# Sixteen substitution trials on a minibinder for a lactoylglutathione lyase family protein

The target is a lactoylglutathione lyase family protein from Chamaesiphon; the sequence used here may be a single domain of it.

Target sequence: MNLKYIYTRLHVQNYLDCKRFYQDILGLKVSLANDAEEYAEFDAGATKITILNRARLKDYVDSIESATYDRNDAKIILTFAVPNLDDAIAQLKAKGVVVFSSPWQFSDDGLAGGWLSAGIRDPDGNIIELQQILS

Starting binder, 70 residues: GVDEEFRAIRGFVRRQVEASDNLPRILYAIGQQIMTRHLLKGGVLTSEELSEAAERAKAAAKKLLAEKRQ

Structure prediction before any mutation:
């Protein structure tokens, strides 16, 4: 098998808020958008992130168990590398984003370096980790 | 606090040492587990509390690995 990972597809409760978040707040390039269908794709580096309004799932399948979900039951963490975590956090705060997990440095006692991490949420409540790799 | 966080992850630490002799990989896994738990619990611990829990977990891993190699 020669698998290639091409999309992470998010089914969101608030399409326009999430589109603005990924496009304007995070600065990801929109590779495709159809607002009438409440669908968008963003370039996220090695792969794409897509969003679709959960209410639209009825248009693609005969049934879904829920058009909503509990935002606090995270099953996925999206992790983005940033060149400078302090700069990224300053920009996000200036745009009104709450940094719910303050920057934390993990040190591996000099064996491989370590990393800095912080946490934010998208408007749908999805956890986003921002990580700066230290060398 | 820190005592609660360390107690929550010490089983994970033990399993990592049981599965591997590679200390750098064990330490990396500990850091990832601590951060994952922190994010999933809403970021309630301070960076200082996270670092203290991490140092205790790393010390425990090194001790368990040394005992395993006897």
């Amino acid at each position: 098998m020669n698998l290639k990972y091409i999309y992470t597809r998010l089914h969101v409760q608030n399409y326009l808020d999430c589109k603005r978040f990924y496009q304007d707040i995070l600065g990801l390039k929109v590779s495709l958008a159809n607002d009438a269908e409440e669908y968008a794709e963003f370039d996220a580096g090695a792969t794409k992130i897509t969003i679709l309004n959960r209410a639209r799932l009825k248009d693609y399948v005969d049934s879904i168990e829920s058009a909503t979900y509990d935002r606090n039951d995270a099953k996925i963490i999206l992790t983005f590398a940033v060149p400078n975590l302090d700069d990224a956090i300053a920009q996000l705060k200036a745009k009104g984003v709450v940094v719910f997990s303050s920057p934390w440095q993990f040190s591996d006692d000099g064996l491989a370096g370590g990393w800095l991490s912080a946490g934010i949420r998208d408007p749908d409540g999805n956890i986003i980790e921002l990580q700066q790799i230290l060398s | 606090g820190v005592d609660e966080e360390f107690r929550a992850i010490r089983g994970f630490v033990r399993r990592q040492v049981e599965a591997s002799d590679n200390l750098p990989r064990i330490l990396y896994a500990i850091g990832q587990q601590i951060m994952t738990r922190h994010l999933l619990k809403g970021g309630v611990l301070t960076s200082e509390e996270l670092s203290e829990a991490a140092e205790r977990a790393k010390a425990a891993a090194k001790k368990l690995l040394a005992e395993k190699r006897q």

Every structure and every verdict below was computed; nothing was measured at the bench, so whether any of these designs really binds is unknown.

The binder met the target with two helices. Along helix 2, Leu23 and Pro24 rested on the target's Leu111, Leu27 on Asp108, and Tyr28 on Trp115. Further along, Met35 covered Trp104, Ser117 and Ala118, and Leu39 sat among Ile77, Phe100, Ile127 and Glu129. Helix 3 ran past Trp104, which touched the binder's Ser47, Leu50, Ser51 and Ala54, and ended near Asp109, where Lys58 and Lys62 both formed salt bridges. The site is therefore mostly greasy and aromatic, with an acidic edge. Each candidate below changed one to three residues of the running best, which at first was the starting binder.

1. The first candidate carried S51Y and E55R, both on helix 3. Ser51 had hydrogen-bonded to the target's Trp104, while Glu55 sat near Asp109, a pairing of like charges. Regarding the target, this variant was predicted to be a worse binder than the running best, which stayed as it was. The model gave no reliable placement for either new side chain, so the contacts do not explain the result. Tyrosine's bulk beside Trp104 is one possible reason. Whatever the cause, reversing the charge at position 55 did not rescue the pair.

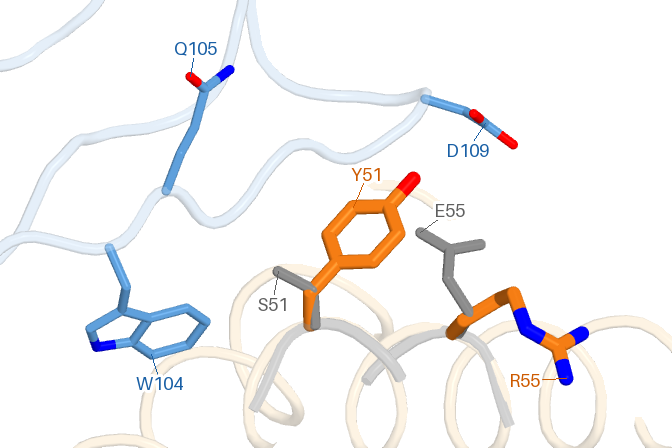
Close-up of S51Y and E55R near the target's Trp104, Gln105 and Asp109, with the old side chains in gray, the new ones in orange and the target's residues in blue. Dashes in these pictures mark polar contacts in a single prediction; the discussion ignores those that don't recur across predictions.

2. Next came G43A and L50F. Gly43, in the loop between the helices, had only grazed the target's Phe100 and Ser101; Leu50, on helix 3, had lain against Trp104. Change: G43A with L50F. Predicted effect on the binder's hold on the target: much looser. The running best was kept. The new residues could not be placed with confidence, but a ring larger than leucine may have been too big for the space beside Trp104. The trial cannot separate that from the effect of the loop change.

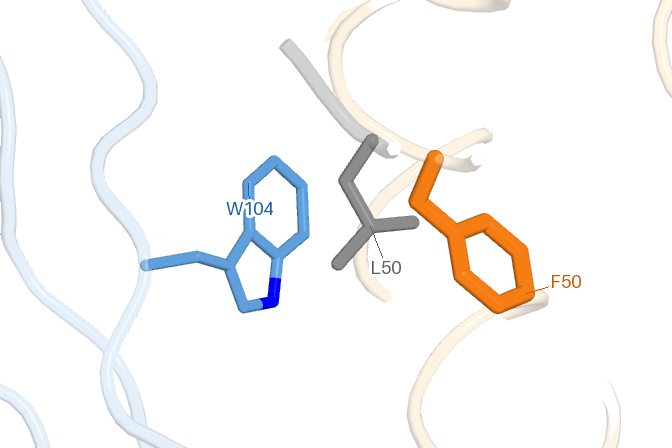
Close-up of L50F beside the target's Trp104.

3. This candidate paired S47Y with K62H. Ser47, at the start of helix 3, had hydrogen-bonded to the backbone of the target's Pro103 and touched Trp104; Lys62 had formed a salt bridge with Asp109. With both substitutions, the association of this binder with the target was predicted to hold about steady, and the pair was not carried forward. Tyr47 still lay against Trp104 but lost the hydrogen bond, and His62 made only slight contact with Asp109. Perhaps the larger aromatic surface at position 47 made up for the weaker polar contacts.

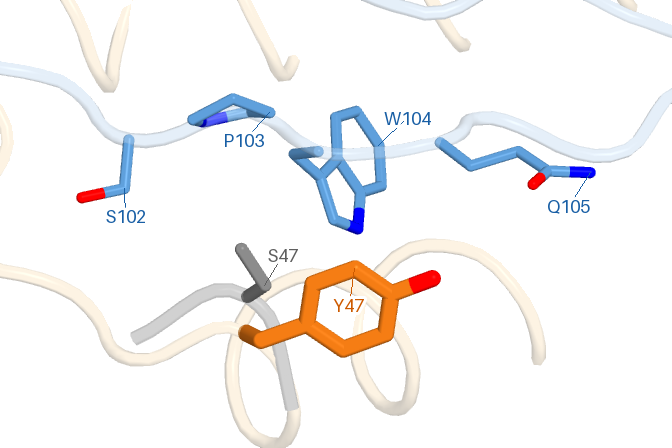
Close-up of S47Y near the target's Ser102, Pro103, Trp104 and Gln105.

4. L50I and S51L changed two neighbors on helix 3, both of which had touched the target's Trp104: Leu50 through greasy contact, Ser51 through a hydrogen bond. It would seem, from the prediction, that the pair left affinity for the target far lower, and the running best stood. Neither new side chain had a trustworthy position. One certain loss is chemical: leucine cannot make the side-chain hydrogen bond that Ser51 made. How much of the drop that accounts for, and how much belongs to L50I, is unresolved.

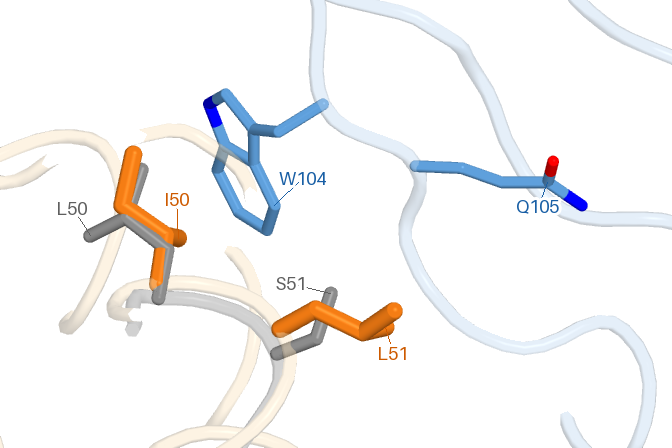
Close-up of S51L and L50I near the target's Trp104 and Gln105.

5. Three substitutions came together here: L27G, L39R and E55K. Leu27 had touched the target's Asp108, Leu39 had filled the greasy patch formed by Ile77, Phe100 and Ile127 beside Glu129, and Glu55 had sat near Asp109. The trio was expected to weaken the complex with the target severely, so it was dropped. No dependable contacts were modelled for the new residues. A likely contributor is the charged arginine placed where the target offers mainly hydrophobic surface, though losing the side chain at position 27 may also have hurt.

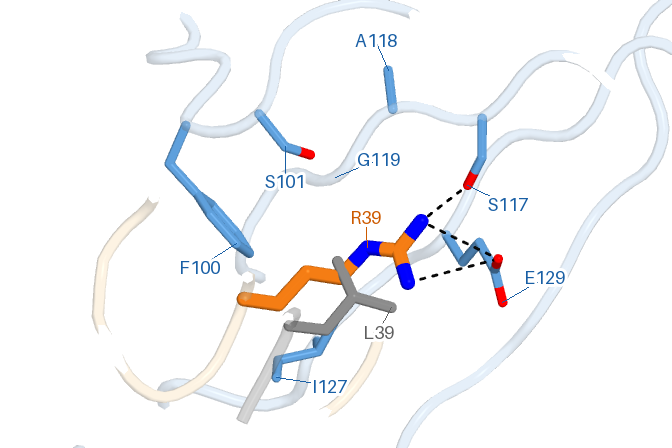
Close-up of L39R near the target's Phe100, Ile127, Glu129 and surrounding residues.

6. The next candidate combined G31K, M35R and G42M. Gly31, on helix 2, had lightly touched the target's Trp104, Phe106 and Trp115; Met35 had covered Trp104, Ser117 and Ala118; and Gly42, in the loop, had brushed Phe100 and Arg121. With these changes, the binder was predicted to grip the target far worse, and the running best remained. The model could not settle the new side chains. Glycine has no side chain, so long ones at positions 31 and 42 may simply have lacked room, but M35R could equally be to blame.

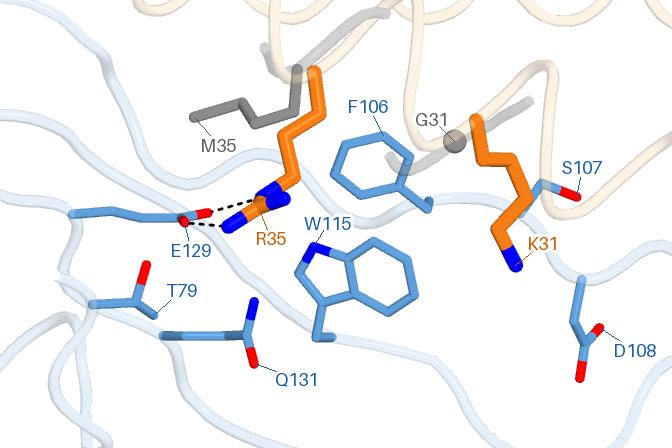
Close-up of M35R and G31K near the target's Phe106, Asp108, Trp115, Glu129 and neighboring residues.

7. P24A and L27F both fell on helix 2. Pro24 had rested on the target's Leu111, and Leu27 on Asp108. Regarding the target, this variant was predicted to be a better binder than the running best, and it took that place. Ala24 kept the contact with Leu111, while Phe27 reached Asp108, Asp109 and Leu111. The wider reach of the aromatic ring, especially onto the greasy Leu111, is a plausible reason, although P24A was never tested alone.

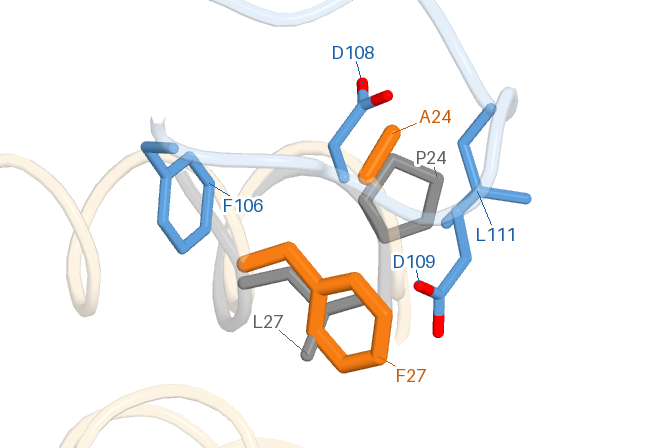
Close-up of L27F and P24A near the target's Phe106, Asp108, Asp109 and Leu111.

8. Built on that design, the next candidate carried S47P and K62R. Ser47 had bonded to the backbone of the target's Pro103 and touched Trp104; Lys62 had paired with Asp109. Change: S47P with K62R. Predicted effect on the binder's hold on the target: tighter. Both substitutions were carried forward. Pro47 gave up the hydrogen bond but stayed against Trp104, and Arg62 preserved the salt bridge. Contacts from Tyr28 to Trp115 and from Lys58 to Asp109 were also gained. A nonpolar residue beside a tryptophan is a sensible match, but the two substitutions cannot be credited separately.

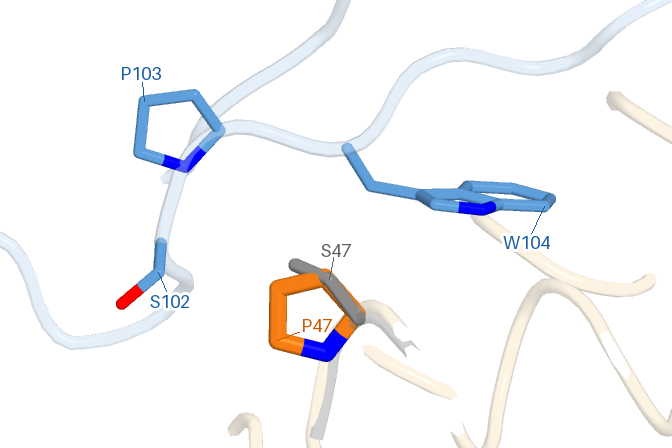
Close-up of S47P near the target's Ser102, Pro103 and Trp104.

9. L39F, L40I and G42S altered the end of helix 2 and the loop after it. Leu39 had filled the patch around the target's Ile77, Phe100, Ile127 and Glu129, Leu40 had touched Ile77, and Gly42 had brushed Phe100 and Arg121. With all three, the association of this binder with the target was predicted to deteriorate, and the running best was kept. Yet Phe39 touched more residues than leucine had, and Ser42 gained a hydrogen bond to Arg121. Against that, Ile40 nearly lost Ile77, and Met35 lost Ala118. The bulkier ring may have disturbed its neighbors; more contacts did not mean a better prediction.

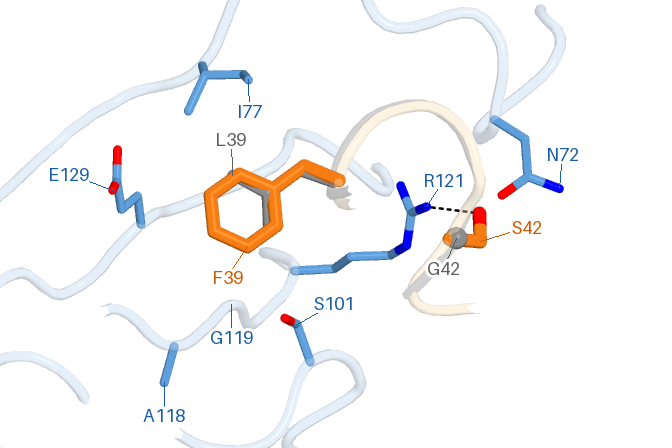
Close-up of L39F and G42S near the target's Ile77, Ala118, Arg121, Glu129 and nearby residues.

10. L40I was tried again, this time with G43W. Leu40 had touched the target's Ile77, and Gly43 had only grazed Phe100. It would seem, from the prediction, that the pair left affinity for the target far lower, so neither was kept. Ile40 held on to Ile77, but Trp43 found no steady partner, and Pro47 lost its contact with Trp104. The likeliest explanation is that a very large side chain in the loop cost more than it returned.

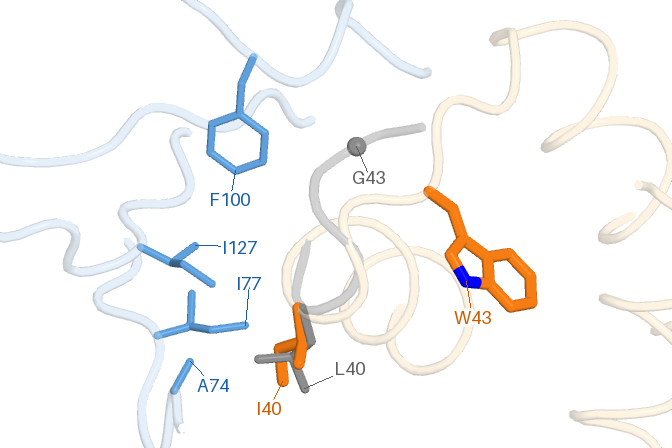
Close-up of L40I and G43W near the target's Ala74, Ile77, Phe100 and Ile127.

11. This candidate carried A24S, M35R and E55D. Ala24 had rested on the target's Leu111, Met35 had covered Trp104, Trp115, Ser117 and Ala118, and Glu55 had sat near the like-charged Asp109. The set was expected to weaken the complex with the target, and the running best stayed. Ser24 kept Leu111, and Arg35 formed a salt bridge with Glu129. However, Arg35 no longer touched Trp104, Asp55 had no steady contact, and both Tyr28 and Ala54 lost tryptophan contacts. The new charge pair may not have repaid the lost greasy contact.

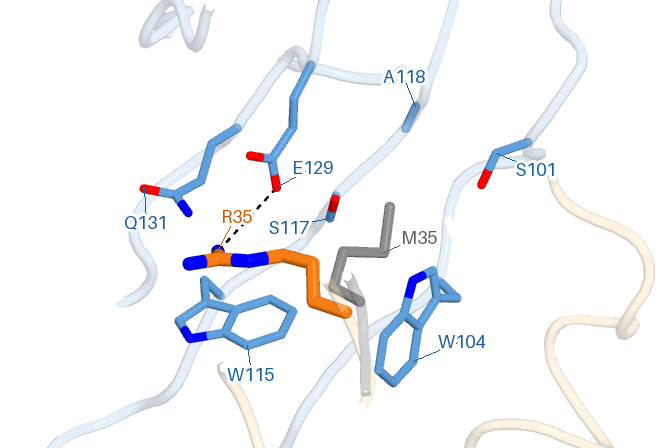
Close-up of M35R near the target's Trp104, Trp115, Ser117, Ala118, Glu129 and adjacent residues.

12. Y28Q, S51T and Q70S came next. Tyr28 had lain against the target's Trp115, Ser51 had hydrogen-bonded to Trp104, and Gln70, at the chain's end, had touched nothing steadily. With these three, the binder was predicted to grip the target better, and all were carried forward. Gln28 hydrogen-bonded to Asp108, Trp115 and the backbone of Gly113; Thr51 kept the bond to Trp104; Ser70 remained without contact. Leu40 lost Ile77. The new polar contacts of Gln28 are the most visible gain, so they may account for the improvement.

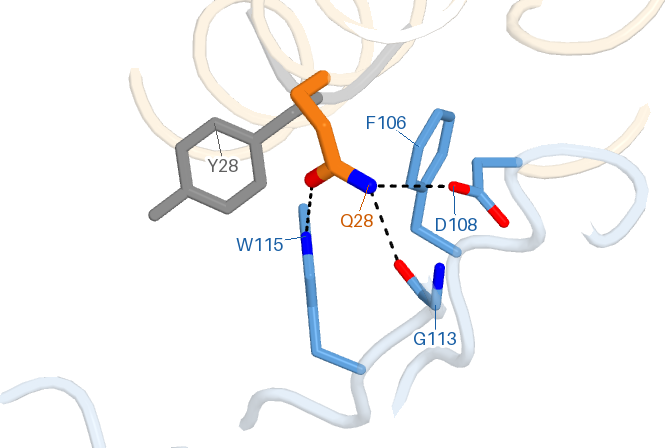
Close-up of Y28Q near the target's Phe106, Asp108, Gly113 and Trp115.

13. E48D and A53V sat on helix 3, where neither original residue had a steady contact with the target. Regarding the target, this variant was predicted to be about as good a binder as the running best, which was retained. The new residues also made no steady contact, though Leu40 regained Ile77. Small changes away from the interface would be expected to matter little.

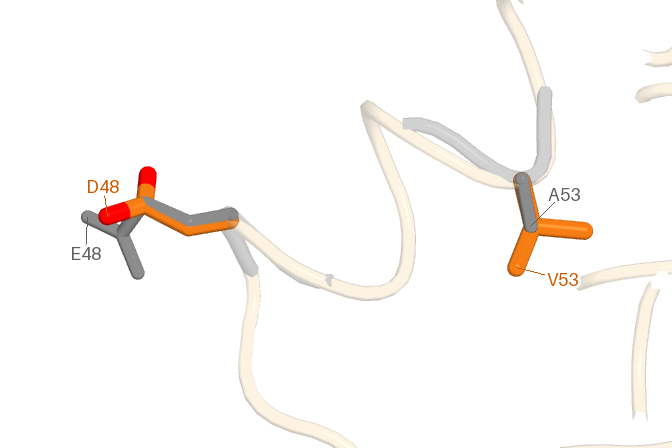
Close-up of E48D and A53V, with no target residue close enough to be drawn.

14. M35W, L39V and L50V changed three greasy contacts at once. Met35 had covered the target's Trp104, Trp115, Ser117 and Ala118; Leu39 had sat among Ile77, Phe100, Ile127 and Glu129; Leu50 had lain against Trp104. Change: M35W, L39V and L50V. Predicted effect on the binder's hold on the target: much looser. The running best stood. No new side chain was placed reliably. All three stayed hydrophobic, so size and fit are the likelier trouble: one residue grew bulkier and two became smaller.

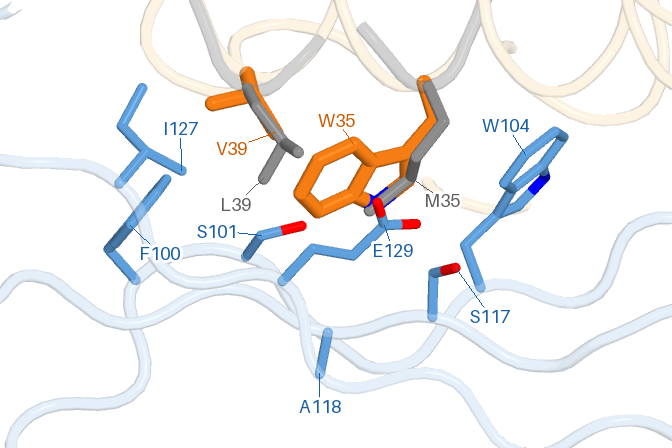
Close-up of M35W and L39V near the target's Phe100, Trp104, Ala118, Ile127, Glu129 and nearby residues.

15. H38N was paired with E48D. His38, on helix 2, had hydrogen-bonded to the target's Ser101, and Glu48 had no steady contact. With both, the association of this binder with the target was predicted to hold about steady, and neither was kept. Asn38 only skimmed Ser101, Asp48 stayed clear of the target, and Leu40 regained Ile77. The hydrogen bond from His38 may therefore contribute little, or its loss may have been offset.

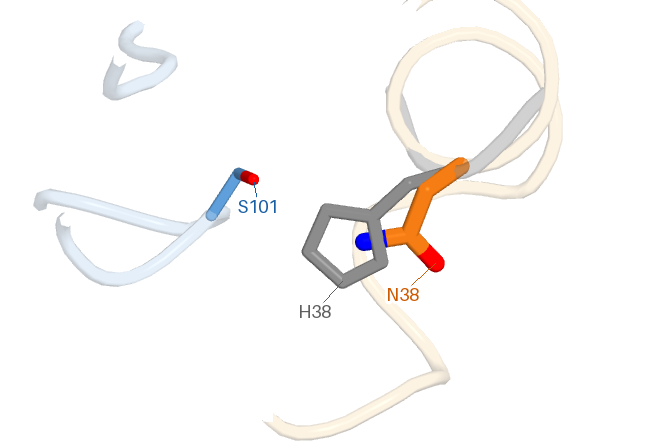
Close-up of H38N near the target's Ser101.

16. N22S and V44P changed two loop residues, neither in steady contact with the target. It would seem, from the prediction, that the pair left affinity for the target about where it was, and the running best did not change. Ser22 and Pro44 made no steady contact either, which fits the flat result.

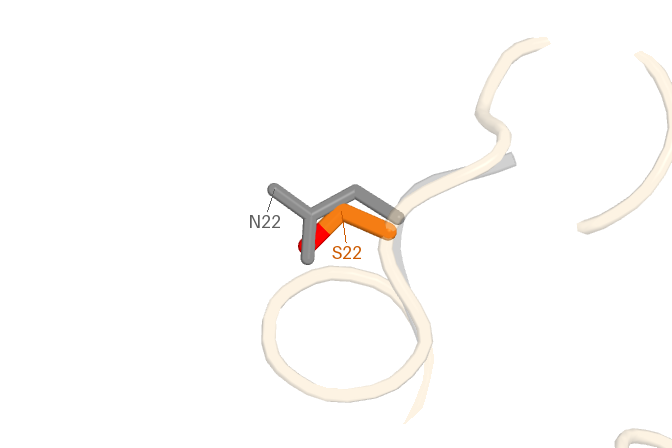
Close-up of N22S, with no target residue close enough to be drawn.

The overall best was thus the design reached with Y28Q, S51T and Q70S, which also carried P24A, L27F, S47P and K62R. It was predicted to be a far better binder than the starting design, with a confidently modelled interface.

Best binder sequence: GVDEEFRAIRGFVRRQVEASDNLARIFQAIGQQIMTRHLLKGGVLTPEELTEAAERAKAAARKLLAEKRS

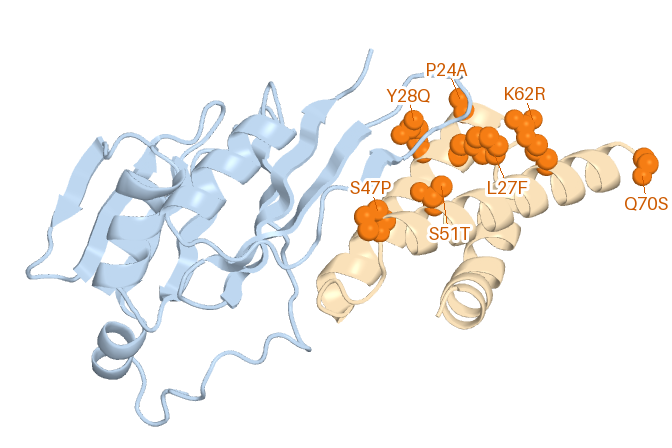
The whole complex, with the target in pale blue, the binder in pale orange and the side chains that differ from the start shown as orange spheres.

What does this target want from a binder? The predictions favor a greasy core with polar and positively charged contacts around it. At the core, Met35, Leu39 and Leu50 face Trp104 and the patch around Ile77, Phe100 and Ile127. Every replacement tried at these positions, whether charged, bulkier or smaller, belonged to a variant predicted to be worse, though always alongside other changes. Keeping all three is the safest reading.

Around Asp108 and Leu111, an aromatic residue at position 27 looks favorable, and glutamine at 28 can hydrogen-bond where tyrosine made greasy contact. Beside Trp104, position 47 accepted proline and perhaps tyrosine, while position 51 seems to favor a small hydroxyl residue: serine or threonine, rather than tyrosine or leucine. Near Asp109, Lys58 and a positive charge at 62 make sense, although histidine at 62 appeared in a variant that held level. Glu55 looks like an obvious fault beside Asp109, yet arginine, lysine and aspartate there all appeared in weaker predictions, so its role remains open.

The predictions advise against large side chains at glycines 31, 42 and 43, and even small changes at 42 and 43 came in losing combinations. They also caution against counting contacts: a new salt bridge or a wider ring did not help when the surrounding fit suffered.